User: The target is a polyketide cyclase from Pseudomonadota.

Target sequence: MKFKTILATTLLASLLAACSTTSKSQLEEANRKVAIGFYQDVFINKNIDAVSKYIGETYIQHNPSLPDGRDILIESLAQRFQQEPERSNQILRTAVEGDLVWLHALAKKNPQDRGRVLVDIYRIKDGKIVEHWDVIQAIPEKSANNNTMY

Starting minibinder: GETLQEKVDKFLALMKAHFGGKGKKRATIPELFAFVQKAPEFTPTEKKFFQRLVFRAFGPNGDDDDDDDEFDLDDIADLFREIVESDDLAALQ

Predicted structure:
């Protein structure tokens, strides 16, 4: 009885610790998947109906050319895809730190466009994107080197 | 009631009065969005329509443009009238 009680208590404590602890690495990977999933479904596959799956009811926009809000984001993306039906986006690299996910990406308005390189930064809260920043640089015709900007 | 062109003319008059009252003949894309969002003269439905109009005019090019780029108010007006006159109005409404 005492030996079985000690073993059961030790096993239960181990299970509770494992169930109650989510590592920083596990949370970061979940956050990465949310941001990648959003980018894949919405920007790459142009599935506007998927926006609410990824974007929270609160959505703070830091790009000064775009307003705050999920509804405005949906409307602006719908207009962009209507105007640029051959638009393509490609995720190049990702990084994650805590609740922030960084996507390095290439966007082209059409196949003939040289494009632009972006870093999109998303804050994830409770599995939803709630905040966005970006840095955008157009690819020039000429470069001082023989490397791509990506 | 009010035709779409009459609604757009009202918007453009208010836009020009707003920026002209500040001594400006030009506006940036952020300033245009701020004007639409904050103007008390517009209903929520009108604000949504005009936000779409600003985005239709400048949204795809906004990724490439400097946020400090300024556009002449008369050129903005001409562009908005051109968009409204196109057969693609269903996407704006």
């Amino acid at each position: 009885m005492k030996f079985k009680t000690i073993l059961a208590t030790t096993l239960l404590a181990s299970l509770l610790a494992a169930c109650s602890t989510t590592s920083k690495s596990q949370l970061e990977e979940a956050n990465r998947k949310v941001a990648i999933g959003f980018y894949q479904d919405v920007f790459i596959n142009k599935n506007i109906d998927a926006v609410s799956k990824y974007i929270g009811e609160t959505y703070i926009q830091h790009n000064p050319s775009l307003p705050d809000g999920r509804d405005i984001l949906i409307e602006s993306l719908a207009q962009r895809f209507q105007q640029e039906p051959e638009r393509s986006n490609q995720i190049l690299r990702t990084a994650v730190e805590g609740d922030l996910v960084w996507l390095h990406a290439l966007a082209k308005k059409n196949p003939q466009d040289r494009g632009r390189v972006l870093v999109d930064i998303y804050r994830i809260k409770d599995g939803k994107i709630v905040e966005h920043w970006d840095v955008i640089q157009a690819i020039p015709e000429k470069s001082a080197n023989n490397n791509t900007m990506y | 009631g009010e035709t779409l062109q009459e609604k757009v003319d009202k918007f453009l008059a208010l836009m020009k009065a707003h920026f002209g009252g500040k001594g400006k003949k030009r506006a940036t894309i952020p300033e245009l969005f701020a004007f639409v969002q904050k103007a008390p003269e517009f209903t929520p439905t009108e604000k949504k329509f005009f936000q779409r109009l600003v985005f239709r005019a400048f949204g795809p090019n906004g990724d490439d443009d400097d946020d400090d780029d300024e556009f002449d108010l008369d050129d903005i007006a001409d562009l908005f009238r051109e968009i409204v006159e196109s057969d693609d109005l269903a996407a704006l409404q």

Expert: Every structure and binding outcome here is a prediction, with no experimental measurement behind it.

User: What does F55I/G59L do to the binder?

Expert: The modelled interface improves, making this the baseline. The starting design has no reliable pose, but now binder I55, in helix 3, rests against target I72, E75 and S76, while loop residue L59 meets target Q79, R80 and Q83. Both aliphatic side chains plausibly suit this helical surface, though their contributions cannot be separated.

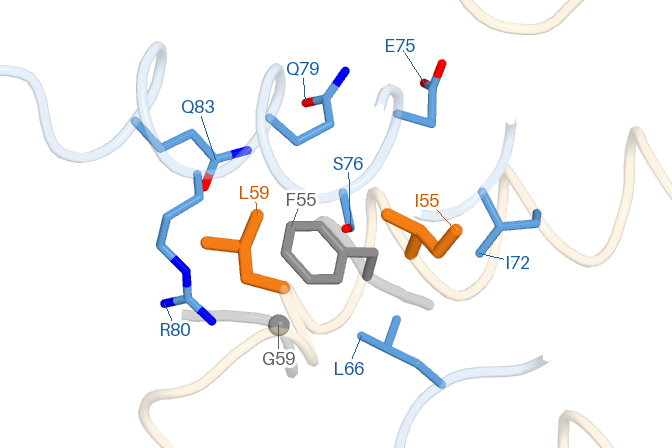
F55I/G59L beside target I72, E75, S76, Q79, R80 and Q83, with old side chains gray, new ones orange and target residues blue. Only one of the repeated predictions is pictured each time, with dashes for its possible hydrogen bonds; only those that persist from model to model count as bonds in the text.

User: What about K48R/D88R?

Expert: The predicted effect is neutral, so the baseline stays. In helix 3, R48 keeps lysine's salt bridge to target D71, adding a hydrogen bond to the target's D68 backbone and packing against its I72. These additions bring no evident gain. Binder position 88 makes no lasting contact either way.

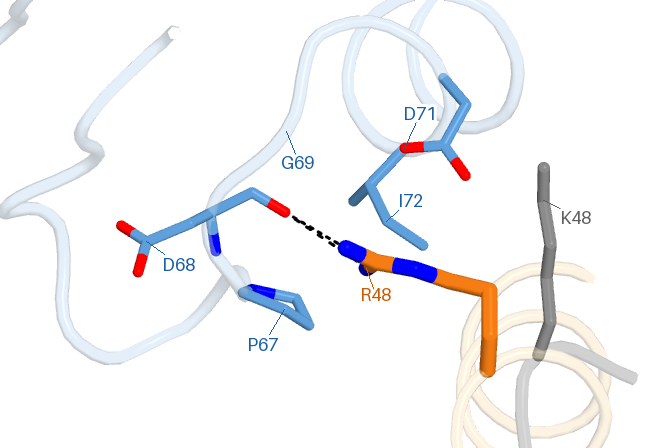
K48R near target D68, D71 and I72.

User: And R52F/R56K?

Expert: This is predicted to impair binding severely, leaving no reliable pose. In the baseline, binder R52 pairs with target E75 and binder R56 lies against target Q79. Phenylalanine cannot replace that salt bridge, and lysine offers fewer hydrogen bonds than arginine, so either mutation could contribute.

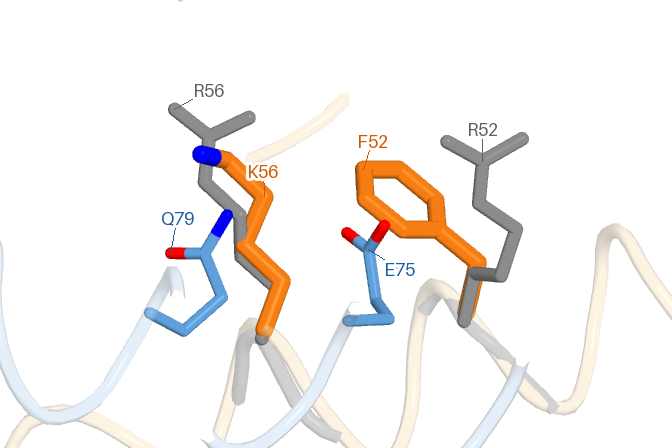
R52F/R56K laid onto the baseline pose, with target E75 and Q79.

User: How does K48R/R52K/F58L fare?

Expert: Its predicted effect is positive, and it becomes the baseline. The pose shifts: binder K52 pairs with target D71 instead of E75, joining R48, which also bonds to the target's D68 backbone. Binder R56 takes over E75, and binder D64 gains a salt bridge to target R80. This rearranged charge pairing may explain the gain, although binder position 58, away from the target, could act indirectly.

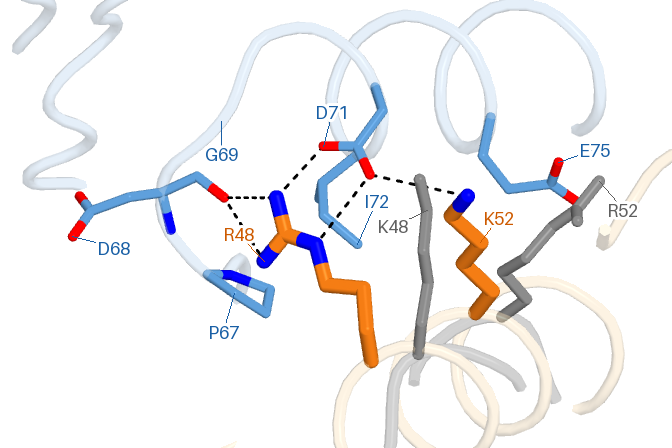
K48R and R52K near target D68, D71, I72 and E75.

User: What happens with R48E/I55V/R56K?

Expert: The modelled interface deteriorates. Binder E48 puts a negative charge beside target D71, which also loses its bridge to binder K52. K56 only grazes target E75 and Q79, where arginine made a salt bridge and a hydrogen bond. V55 keeps isoleucine's partners, so the polar changes are the likelier cause.

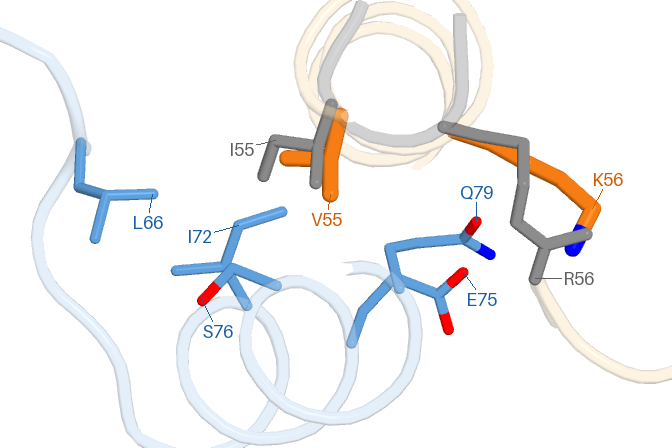
I55V and R56K with target I72, E75, S76 and Q79.

User: What does Q51M/R56A do?

Expert: It is predicted to impair binding. In helix 3, M51 sits against target P67 as glutamine did, but A56 is too short and nonpolar to bond with target E75 and Q79. Losing the arginine again looks costly, though it is not changed alone.

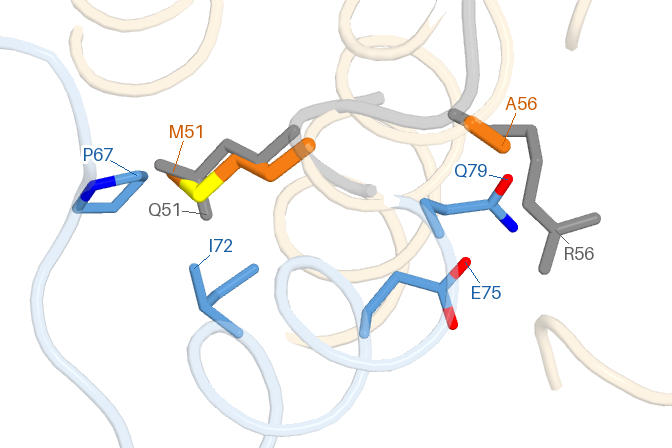
Q51M/R56A with target P67, E75 and Q79.

User: How about F33I/L59D/A91Q?

Expert: The predicted effect is strongly negative, with no dependable pose. Baseline F33, in helix 2, covers target S65 and P67, while binder L59 touches target S76. Removing the ring and charging the leucine site could each spoil packing. Binder A91 only skims target E75.

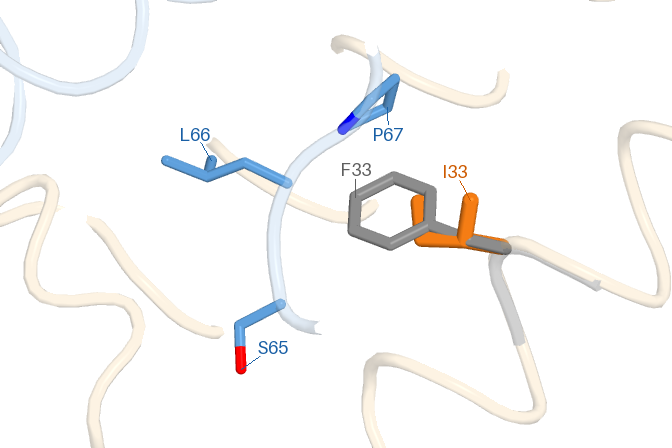
F33I laid onto the baseline pose, with target S65, L66 and P67.

User: And K38A/P60G/D64E?

Expert: The modelled interface is about as good as before, and the baseline stands. In the binder loop, G60 loses proline's packing on target Q79 and Q83. E64 keeps the bridge to target R87 and reaches R116, but loses R80 and approaches the target's like-charged E84. Gains and losses may cancel. Binder position 38 stays off the interface.

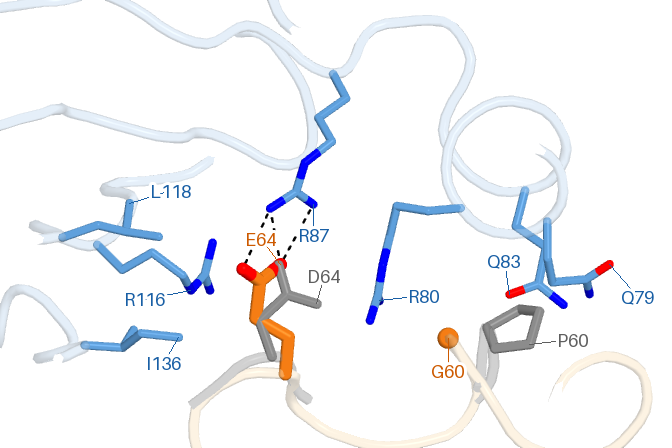
P60G and D64E with target Q79, R80, Q83, R87 and R116.

User: What comes of F33L/Q51N/L92F?

Expert: Binding is predicted to suffer heavily, and no convincing pose emerges. Binder F33 and Q51 both rest on target P67 in the baseline, and their smaller replacements may not reach it. Binder L92 hardly meets target E75, but a role for its mutation cannot be excluded.

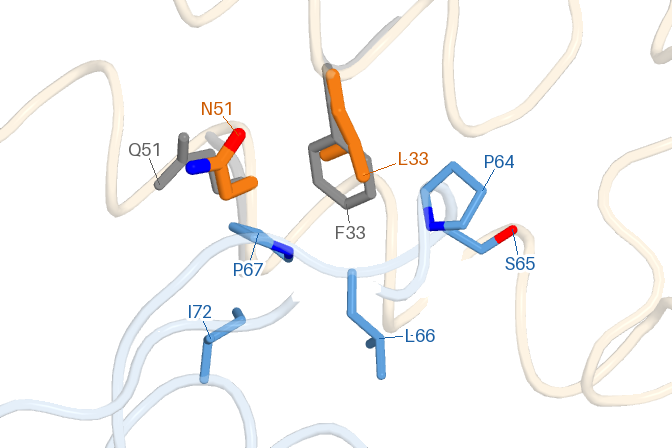
F33L and Q51N with target S65, P67 and I72.

User: What about D64E/D67P?

Expert: This is predicted to improve binding and is the new baseline. Binder E64 bridges target R80, R87 and R116, where aspartate reached only the first two. Binder P67 packs against target P64, which aspartate merely brushed, and binder D65 also pairs with target R116. Glutamate's reach probably suits this arginine cluster, but its earlier neutral showing alongside P60G suggests the loop's shape matters too.

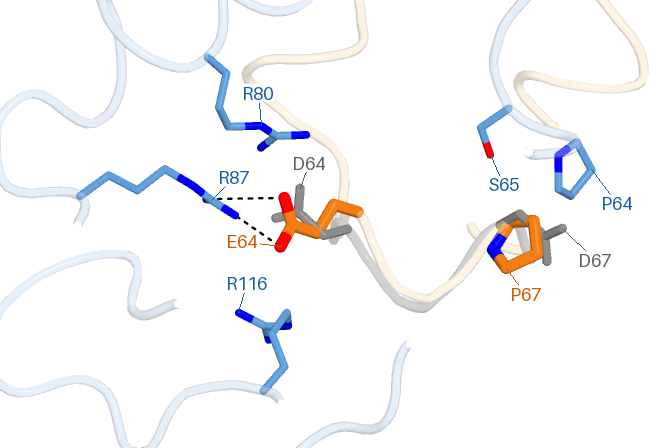
D64E/D67P with target P64, R80, R87 and R116.

User: How does F33G/R48L/K52R/L59K do?

Expert: The modelled interface deteriorates, and the pose moves. Binder G33 gives up target S65 and P67. L48 retains only target I72 and R52 pairs with target E75, so both bridges to target D71 vanish. Binder K59 moves from target S76 and R80 to Q83. With so many losses, no single mutation can be blamed.

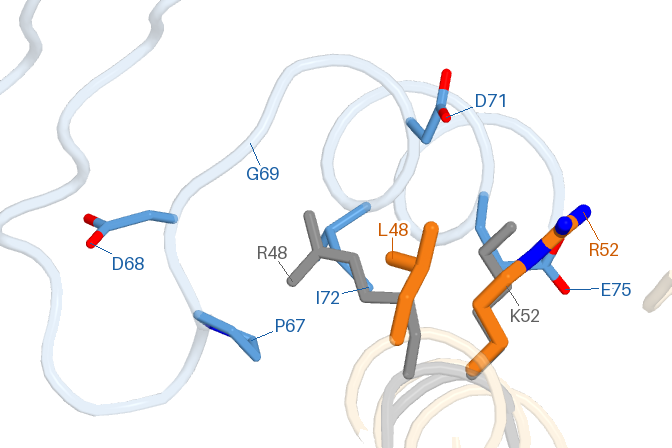
R48L and K52R near target D68, D71, I72 and E75.

User: And P30Y/D65W?

Expert: The predicted effect is sharply negative. In helix 2, Y30 still meets target P64, as proline did. Binder W65 lies against target S65, abandoning aspartate's bridge to target R116 and its packing on I136. Binder I29, R56 and L59 lose contacts too, suggesting that the added bulk disturbs the wider fit.

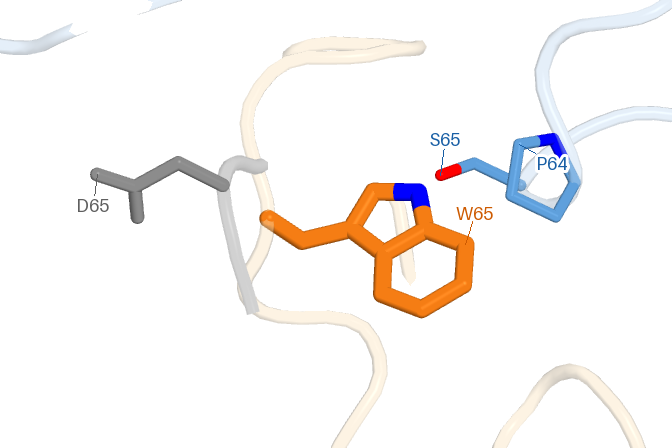
D65W near target P64 and S65, with the old binder laid onto the new pose.

User: What does I29L/I55W do?

Expert: It is predicted to impair binding. Binder L29 keeps isoleucine's contact with target S65, while W55 trades target I72 for L66. Binder L59, E64 and P67 each lose a packing contact, so tryptophan may be too large for this site.

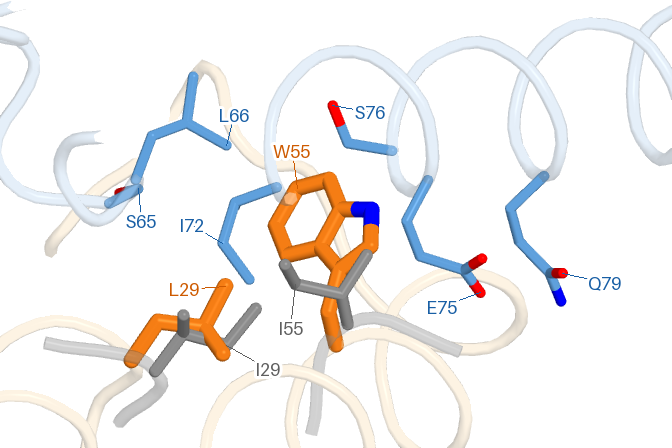
I29L/I55W with target S65, L66, I72, E75 and S76.

User: How about Q5A/R48Y?

Expert: The modelled interface improves, and the variant becomes the baseline. Binder Y48 packs on target D71 and I72, giving up arginine's polar bonds, and binder K52 also loses its D71 bridge. Meanwhile, binder R56 and D63 gain backbone hydrogen bonds with target Q79 and N63, respectively, which may compensate. Position 5, in helix 1, has no lasting target contact, and the contacts only partly explain the gain.

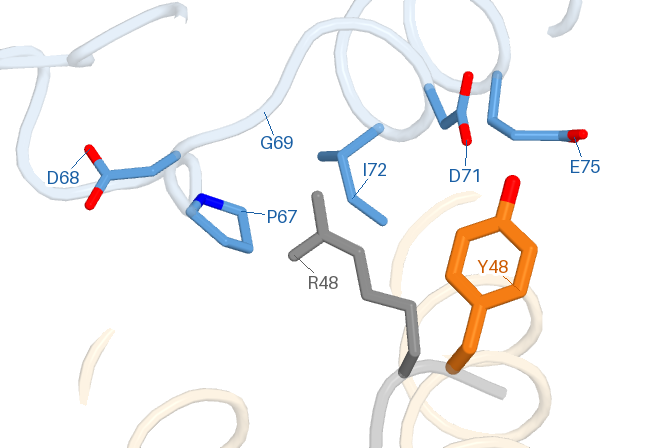
R48Y near target D68, D71 and I72.

User: What happens with Q51T/E64Q?

Expert: The modelled interface deteriorates badly. Binder T51 touches target I72, as glutamine does in this baseline. Binder Q64, however, loses the bridges to target R80, R87 and R116 and only brushes target S65. Glutamine is about glutamate's size, so the missing charge is the likeliest cause.

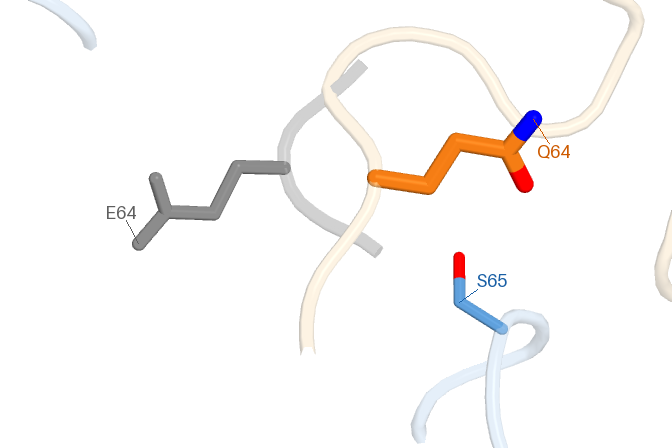
E64Q near target S65, with the old binder laid onto the new pose.

User: And T45K/Y48R/D63E/D88R?

Expert: The predicted effect is positive, and all four mutations enter the baseline. Binder R48 again bonds to target D71 and the D68 backbone, binder K52 recovers its D71 bridge, and binder Q51 returns to target P67. E63 keeps aspartate's contacts with target N63, L66 and R80, while binder positions 45 and 88 make no lasting ones. Restored charge pairing may help, though tyrosine's earlier success shows that arginine is not essential at 48.

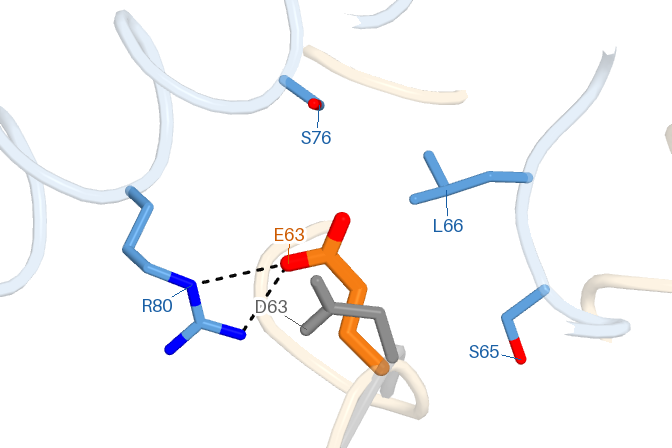
D63E with target S65, L66, S76 and R80.

User: What does G62V/D69Y do?

Expert: It is predicted to impair binding, so the baseline stays. Binder V62 loses glycine's backbone hydrogen bond to target S65, and binder R56 and L59 lose theirs to target Q79. Valine may resist a loop shape that glycine allows. Binder position 69 has no lasting contact before or after.

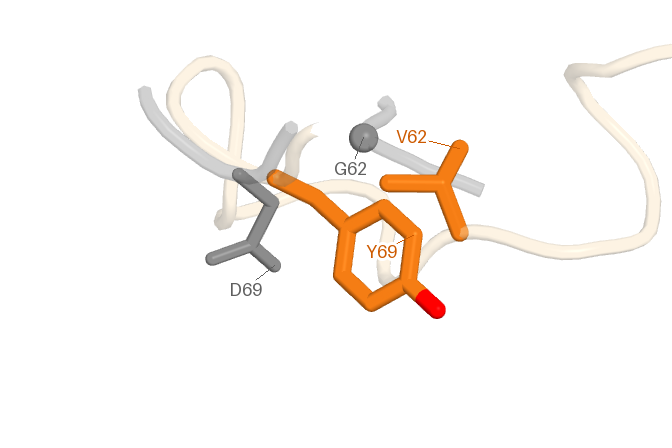
G62V/D69Y with the old binder laid onto the new pose and no target residue close enough to draw.

User: Which design is best overall?

Expert: The variant that adds T45K/Y48R/D63E/D88R. It has a confidently modelled interface and is predicted to bind far better than the start, from which it differs by Q5A/T45K/K48R/R52K/F55I/F58L/G59L/D63E/D64E/D67P/D88R.

Final sequence: GETLAEKVDKFLALMKAHFGGKGKKRATIPELFAFVQKAPEFTPKEKRFFQKLVIRALLPNGEEDDPDDEFDLDDIADLFREIVESDRLAALQ

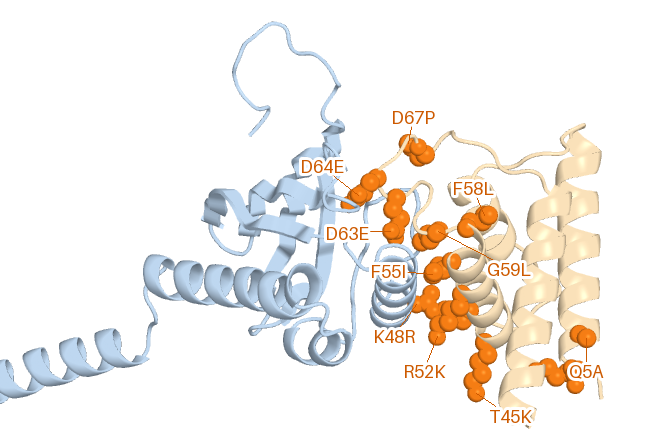
The final complex, with the target pale blue, the binder pale orange and side chains that differ from the start as orange spheres.

User: What does this target want from a binder?

Expert: The predictions favor complementary charges on either side of a snugly packed center. On binder helix 3, R48 and K52 suit target D71, although tyrosine also works at 48, and R56 lies along target E75 and Q79. In the binder loop, acidic residues at 63 and especially 64 suit the target's R80, R87 and R116 cluster.

Between them, the models favor medium aliphatic side chains, with binder I55 on the target's I72 to Q79 stretch and L59 near its L66. Binder I29, P30, F33, Q51 and P67 cover the target's P64 to P67 loop, while binder G62 bonds to target S65 and binder P60 rests against target R80, Q83 and E84.

The predictions disfavor variants with an acid at binder position 48, a neutral residue at 64, charge at 59, smaller residues at 33 or 56, phenylalanine at 52, valine at 62, or tryptophan at 55 or 65. Every variant combines mutations, so these preferences for single positions remain inferences.